Side-chain substitutions in a minibinder against a Vibrio acyltransferase

The target is a putative acyl-CoA N-acyltransferase from Vibrio: MQKLTVIECKKDSPFVEPLEALFQQSWADFTFLNSGAFSSDLPPVFAALIGEKLAGGLSFTRHQAPNSERDAIWVNALSVLPEYRGRGIASHLLKYAVESITAHHLPFLYAYTNVPELYLSLGWFKMDIECEPEHCVMCLPLS

The starting design is a minibinder of 67 residues: NLTPEEEREIGMEILREIAREEGLTPDEEAKLEKVLFMALEEYPGSLRVVESILRDYAESLAALRAQ

Predicted complex (target, then binder):
Amino acid sequence: MQKLTVIECKKDSPFVEPLEALFQQSWADFTFLNSGAFSSDLPPVFAALIGEKLAGGLSFTRHQAPNSERDAIWVNALSVLPEYRGRGIASHLLKYAVESITAHHLPFLYAYTNVPELYLSLGWFKMDIECEPEHCVMCLPLS
Amino acid sequence: NLTPEEEREIGMEILREIAREEGLTPDEEAKLEKVLFMALEEYPGSLRVVESILRDYAESLAALRAQ
């Protein structure tokens, strides 16, 4: 009977270090510092908990929009621990991310991912852009 | 150089062509129109990028309908 909870992970949260380590399993060079996390210019870092244990998380970054010199916001990292996969946790994290970005008044949210099917199921669409093998840019129209 | 209003007019022409080509429903066409205006805002002066976005989104809408 352990519940899924999604929380805003503040800079001083005890989940920051475990979440950074989780992201580094997929992106060895990842740091919250380099992504600009915890800035007022970005939506929050989100942590997903099963009971009191970290199960996954999501972080944003600011980077140029595809085919543009203009800055945009990207889902920079999204990961779920292997033992917690298959429970819809990534989908829940993305829904919180989308809710949180409305305050930024942007037309699109972007993600670079190797799991486009997750994003497609949530209303994102795939952009026709050359990417690394097995990767693509996903785009979500915001309102 | 095109004015924003001229870009919107050309964007609507592109939208209608895509809607016809993909056989979009009225609801899908309305969604595509919202994305057109968002794309024009994000990519001013870049109608080629705007068209690409519209085509990508329209393909996504059609794929969802087929499920």

The site spans target strand residues F108, Y110 and P141 and the nearby loops, which carry P66, N67, S68, R70, P107, F125, M127 and D128. The binder meets it with helix 2, helix 3 and the loop between them. All structures and binding effects here come from computation, not from measurement.

Each round alters the working design, meaning the best one so far, and is compared with it. Substitutions are always in the binder, and target residues are labelled as such.

1. Q: A39 in helix 2 rests against target F108, and V49 in helix 3 against target N67. Is the A39->V/V49->A variant predicted to bind the target more strongly?

A: No, it appears to bind far more weakly, and the starting design stays. No reliable bound structure emerges. Branched valine may crowd target F108, or alanine may be too short to reach target N67, but the two effects cannot be separated.

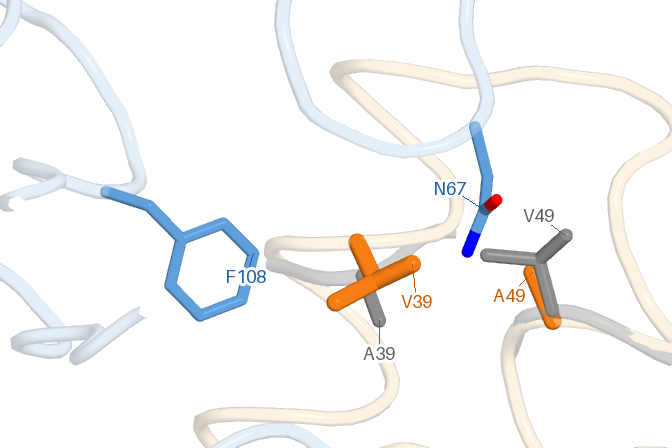
A39->V/V49->A overlaid on the earlier design's pose, with old side chains in gray, new ones in orange, and target N67 and F108 in blue. The close-ups each come from a single predicted structure, whose polar contacts are dashed; the description keeps to bonds found in a majority of the models.

2. Q: In helix 2, M38 lies against target P107, F108, P141 and S143, while E41 only grazes target R70 and P107. How would you describe the impact of M38->E/E41->T on binding?

A: Strongly negative, by prediction, so the pair is dropped. The variant cannot be placed on the target with confidence. One plausible cost is stripping water from a glutamate at position 38 beside a largely nonpolar patch, though T41 may contribute.

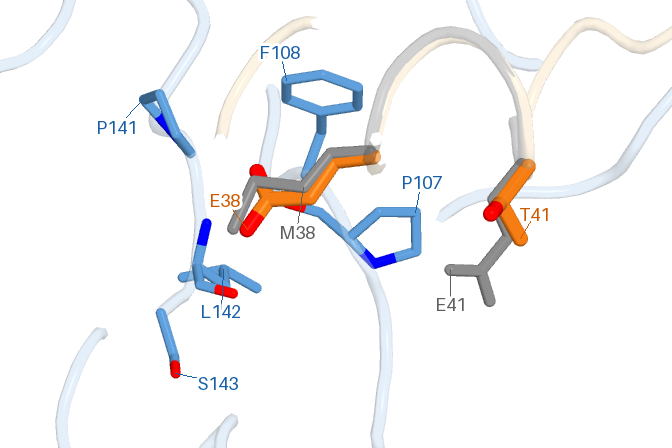
M38->E/E41->T overlaid on the earlier pose, near target P107, F108, P141 and S143.

3. Q: E42 in helix 2 touches target P107 and F108 and hydrogen-bonds to target Y110. What's the likely effect of E42->A?

A: A large predicted gain in binding, and this becomes the working design. A42 gives up the hydrogen bond but keeps the other contacts. Binder Y43 and I53 now reach target F108, and E41 settles against target P107. Removing a bulky, charged group probably lets the binder sit closer on this nonpolar surface, which seems worth more than the hydrogen bond.

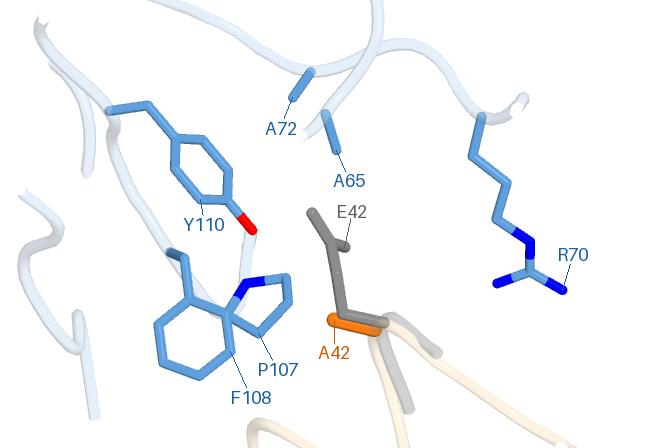
E42->A with target R70, P107, F108 and Y110.

4. Q: V35 in helix 2 contacts target F108 and P141, and Y57 in helix 3 contacts target F125 and P141. Does the V35->I/Y57->W variant lose affinity for the target?

A: Yes, much of the predicted affinity is lost, and neither substitution is kept. I35 retains only target P141, and W57 only target F125. Binder Y43 leaves target F108, while E41 loses target P107 and a backbone hydrogen bond to target R70. The larger side chains may prop the interface apart.

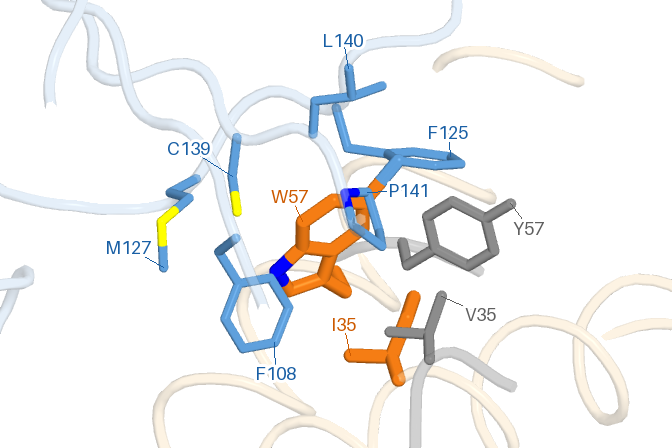
V35->I/Y57->W with target F108, F125, M127 and P141.

5. Q: A39 sits against target F108, and Y57 against target F125 and P141. Does A39->R/Y57->W make this a better binder?

A: No, it is predicted to be a far worse one and is set aside. There is no dependable model of the complex. Arginine puts length and charge where a methyl group sat, which may be hard to accommodate. W57 also features in the loss in round 4, so either could be responsible.

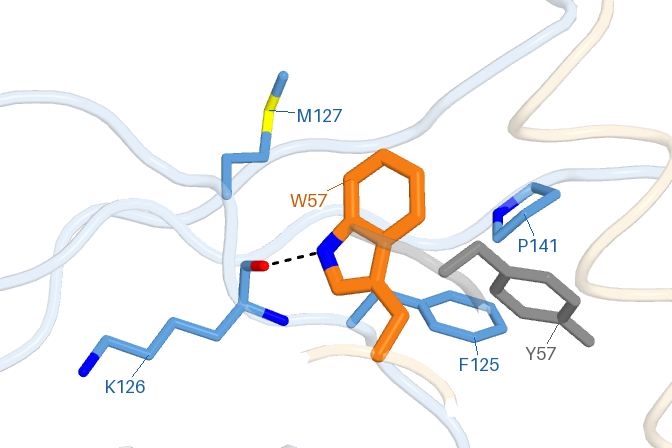
Y57->W with target F125, K126, M127 and P141.

6. Q: M38 now stretches across target P107, F108, P141, L142 and S143, and Y57 touches target F125 and P141. For the M38->V/Y57->L variant, what is the direction of any change in binding?

A: Downward: computed binding deteriorates sharply, and the working design stands. The bound arrangement is uncertain, leaving only general chemistry as a guide. Valine is a poor helix former and leucine has no ring to offer target F125, and either might matter.

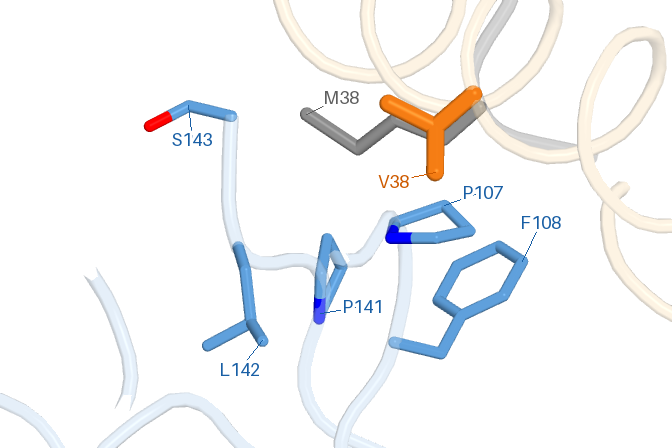
M38->V overlaid on the earlier pose, near target P107, F108, P141, L142 and S143.

7. Q: In helix 3, I53 touches target F108, F125 and M127. D56 touches target F125, M127 and D128, hydrogen-bonding to that aspartate's backbone while sitting near its negative charge. Is the I53->T/D56->S variant predicted to bind more strongly?

A: No, it appears to bind more weakly and is not kept. S56 preserves the hydrogen bond and removes the like-charge pairing, but both new side chains nestle only against target F125. Binder Y43 also loses target F108, and Y57 loses target P141. The thinner packing seems to outweigh any electrostatic relief.

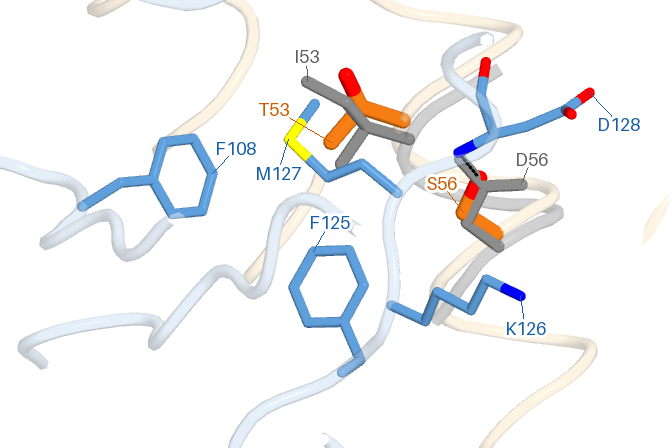
I53->T/D56->S with target F108, F125, M127 and D128.

8. Q: P44 in the binder's loop leans on target R70, and Y57 on target F125 and P141. How would you describe the impact of P44->I/Y57->A?

A: Very negative, according to the prediction, so nothing carries forward. No trustworthy pose is found. Alanine removes the aromatic ring at position 57, and replacing proline may loosen the loop that holds binder Y43.

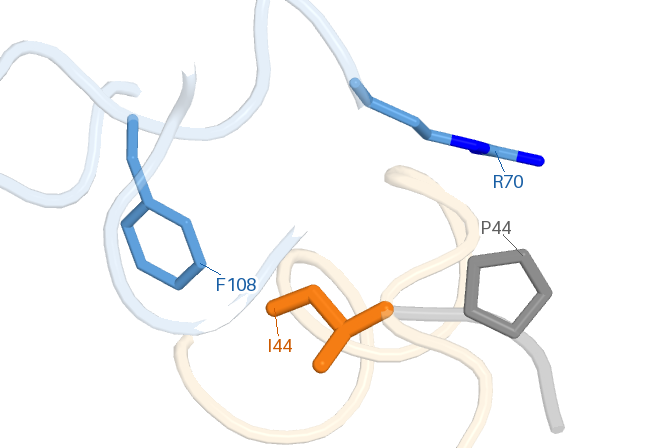
P44->I overlaid on the earlier pose, near target R70 and F108.

9. Q: M38 covers target P107, F108 and P141 through S143, whereas E59 in helix 3 has no lasting contact with the target. What's the likely effect of M38->A/E59->R?

A: A gain in predicted binding, and both join A42 in the working design. A38 touches only target P107 and F108, so methionine's long reach appears dispensable. R59 just brushes target D128. Alanine favors a helix, and the charge reversal may suit that acidic target residue, but neither substitution can be credited alone.

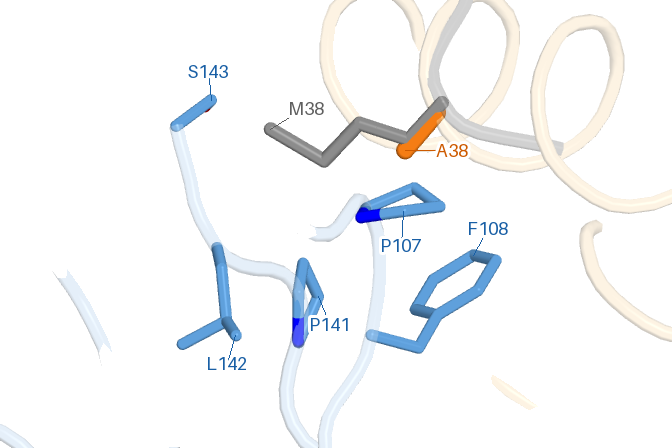
M38->A with target P107, F108, P141, L142 and S143.

10. Q: The methyl group of A39 meets target F108. Does the A39->W variant lose affinity for the target?

A: Yes, modelled affinity falls steeply, and alanine stays. W39 touches target F108 and M127, and binder Y43 picks up target R70. However, V35 loses target F108, and both A38 and E41 lose target P107. The big ring probably acts as a wedge, making its own contacts at the expense of its neighbors in helix 2.

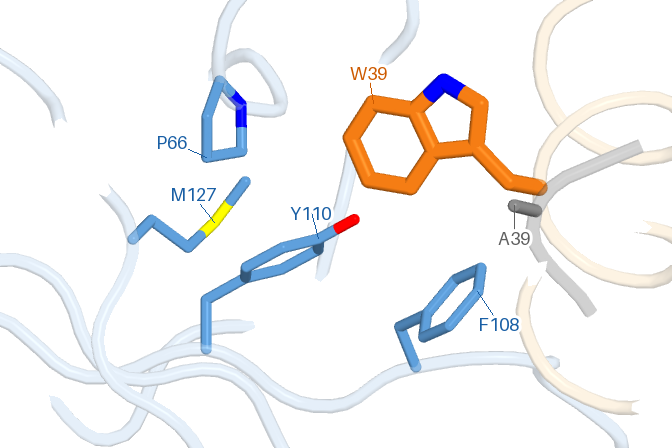
A39->W with target P66, F108, Y110 and M127.

11. Q: Y57 lies against target F125 and P141, and S60, a turn further along helix 3, also meets target F125. Does Y57->F/S60->G make this a better binder?

A: No, a much worse one is predicted, and the pair is discarded. F57 keeps both of tyrosine's partners, but G60 makes no stable contact and binder I53 loses target F108. Glycine may destabilize the helix, and the tyrosine hydroxyl may matter in a way the contacts do not show.

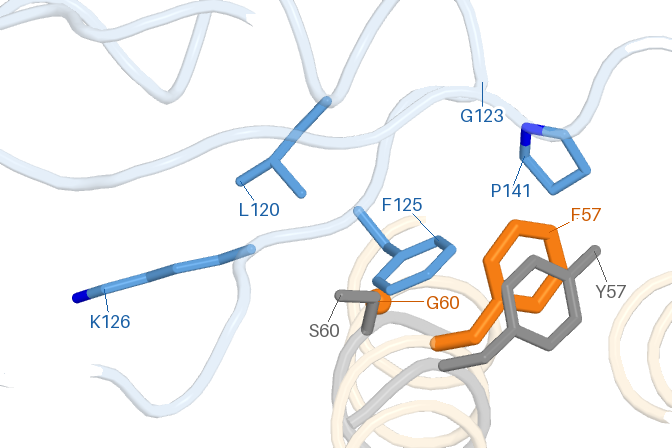
Y57->F/S60->G with target L120, G123, F125 and P141.

12. Q: A39 and I53 both touch target F108, and I53 also reaches target F125 and M127. For the A39->W/I53->V variant, which way does binding move, if at all?

A: Downward: predicted binding deteriorates greatly, leaving the working design unchanged. W39 stays on target F108, while V53 holds only target F125. Binder A38 and E41 again lose target P107, and Y43 loses its hydrogen bond to the backbone of target P66. Round 10 suggests that the tryptophan is enough to explain a large loss.

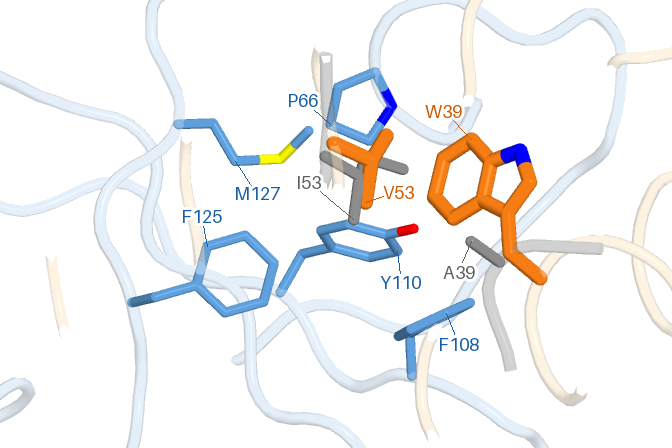
A39->W/I53->V with target P66, F108, F125 and M127.

13. Q: The ring of Y57 has target F125 and P141 as its partners. Is the Y57->R variant predicted to bind more strongly?

A: No, it appears to bind far more weakly, and tyrosine is retained. R57 still touches target F125 and adds a hydrogen bond to the backbone of target G123. It loses target P141, though, and binder I53 loses target F108. A flexible, charged chain seems a poor replacement for the ring, even with a new hydrogen bond.

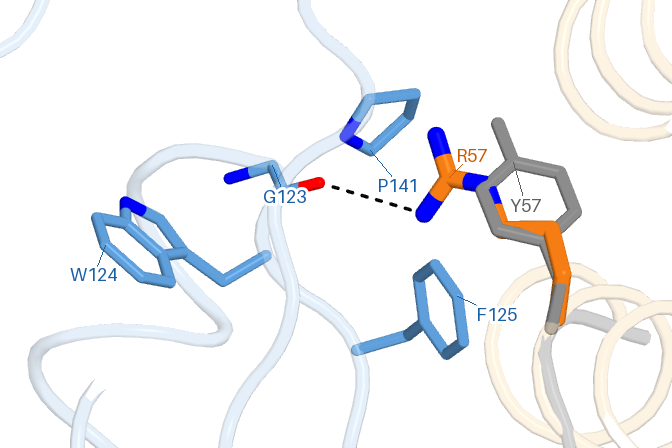
Y57->R with target G123, W124, F125 and P141.

14. Q: In helix 3, S60 touches target F125, and A63 has no persistent partner on the target. How would you describe the impact of S60->H/A63->D?

A: Positive, by prediction, and both enter the working design. H60 lies against target F125, and D63 makes no regular contact. Histidine may offer the phenylalanine a broader face than serine does, but the unchanged partners do not explain the gain or show which substitution supplies it.

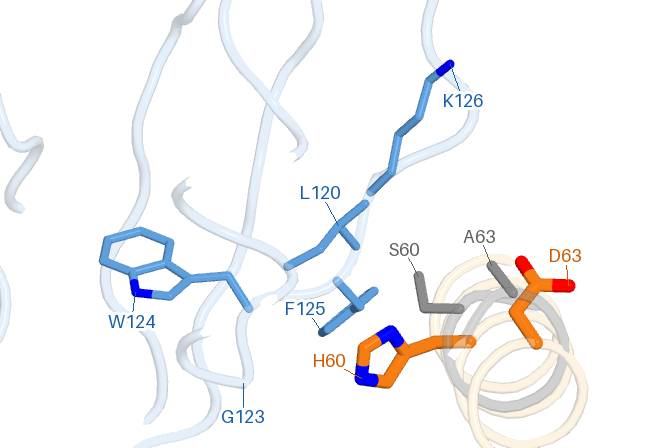
S60->H/A63->D with target L120, G123, W124, F125 and K126.

15. Q: K31 in helix 2 makes no consistent target contact, while I53 meets target F108, F125 and M127. What's the likely effect of K31->M/I53->T?

A: Likely no real change in computed binding, so the working design is kept as it is. M31 remains unengaged, and T53 touches only target F125. Unless M31 compensates, position 53 can spare some packing. This hints that D56->S contributes to the loss in round 7, although the surrounding sequence differs.

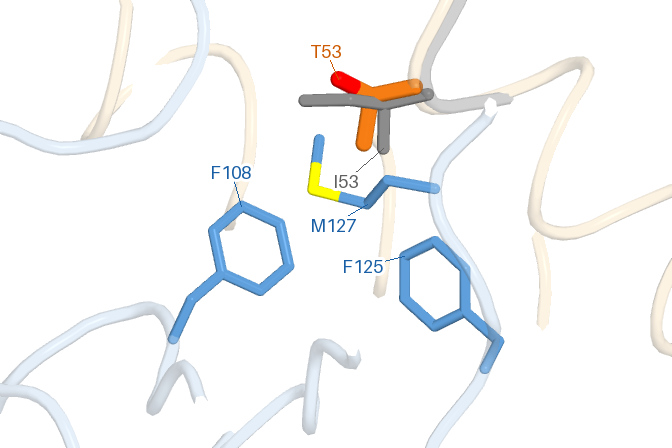
I53->T with target F108, F125 and M127.

16. Q: A42 rests on target P107 and F108, and Y57 on target F125 and P141. Does the A42->I/Y57->F variant lose affinity for the target?

A: Yes, a large loss is predicted, and neither is adopted. Both positions keep their partners, the I42 backbone hydrogen-bonds to target S68, and binder Y43 gains target N67. Yet E41 loses target P107, and Y43 and I53 lose target F108, undoing the contacts gained in round 3. Renewed bulk at position 42 is a plausible cause, but F57 also appears in the loss in round 11.

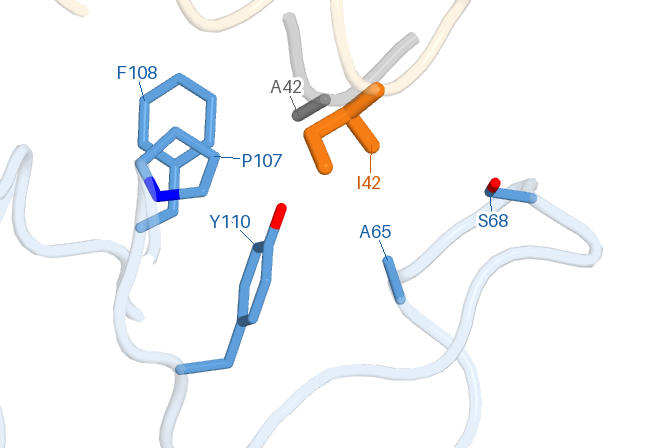
A42->I with target A65, S68, P107, F108 and Y110.

The best design overall comes from round 14 and carries M38->A/E42->A/E59->R/S60->H/A63->D. It is predicted to bind far better than the start, with a confidently modelled interface.

Its sequence is: NLTPEEEREIGMEILREIAREEGLTPDEEAKLEKVLFAALEAYPGSLRVVESILRDYARHLADLRAQ

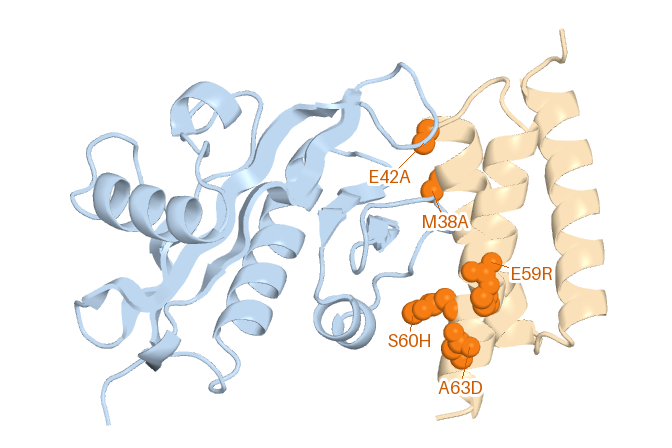
The whole final complex, with the target in pale blue, the binder in pale orange and the side chains that differ from the start as orange spheres.

What does this target want from a binder? The predictions favor a flat, nonpolar face on helix 2, with A38, A39 and A42 over target P107 and F108, and V35 spanning target F108 and P141. Single substitutions give the clearest support for alanine at positions 39 and 42. In the loop, the best design keeps P44 against target R70 and Y43 hydrogen-bonded to target Y110 and the backbone of target P66, though neither is tested alone.

On helix 3, the predictions favor covering target F125 with I53, D56, Y57 and H60. Every variant that replaces Y57 fares far worse, whereas position 53 seems more tolerant. D56 remains despite the nearby charge of target D128, and A38, R59, H60 and D63 are supported only as members of pairs.

The predictions argue against bulk or charge at positions 39 and 42 and, less directly, against glutamate at 38 or glycine at 60. They favor keeping both helices snug around target F108 over adding a hydrogen bond or contact that disturbs that fit.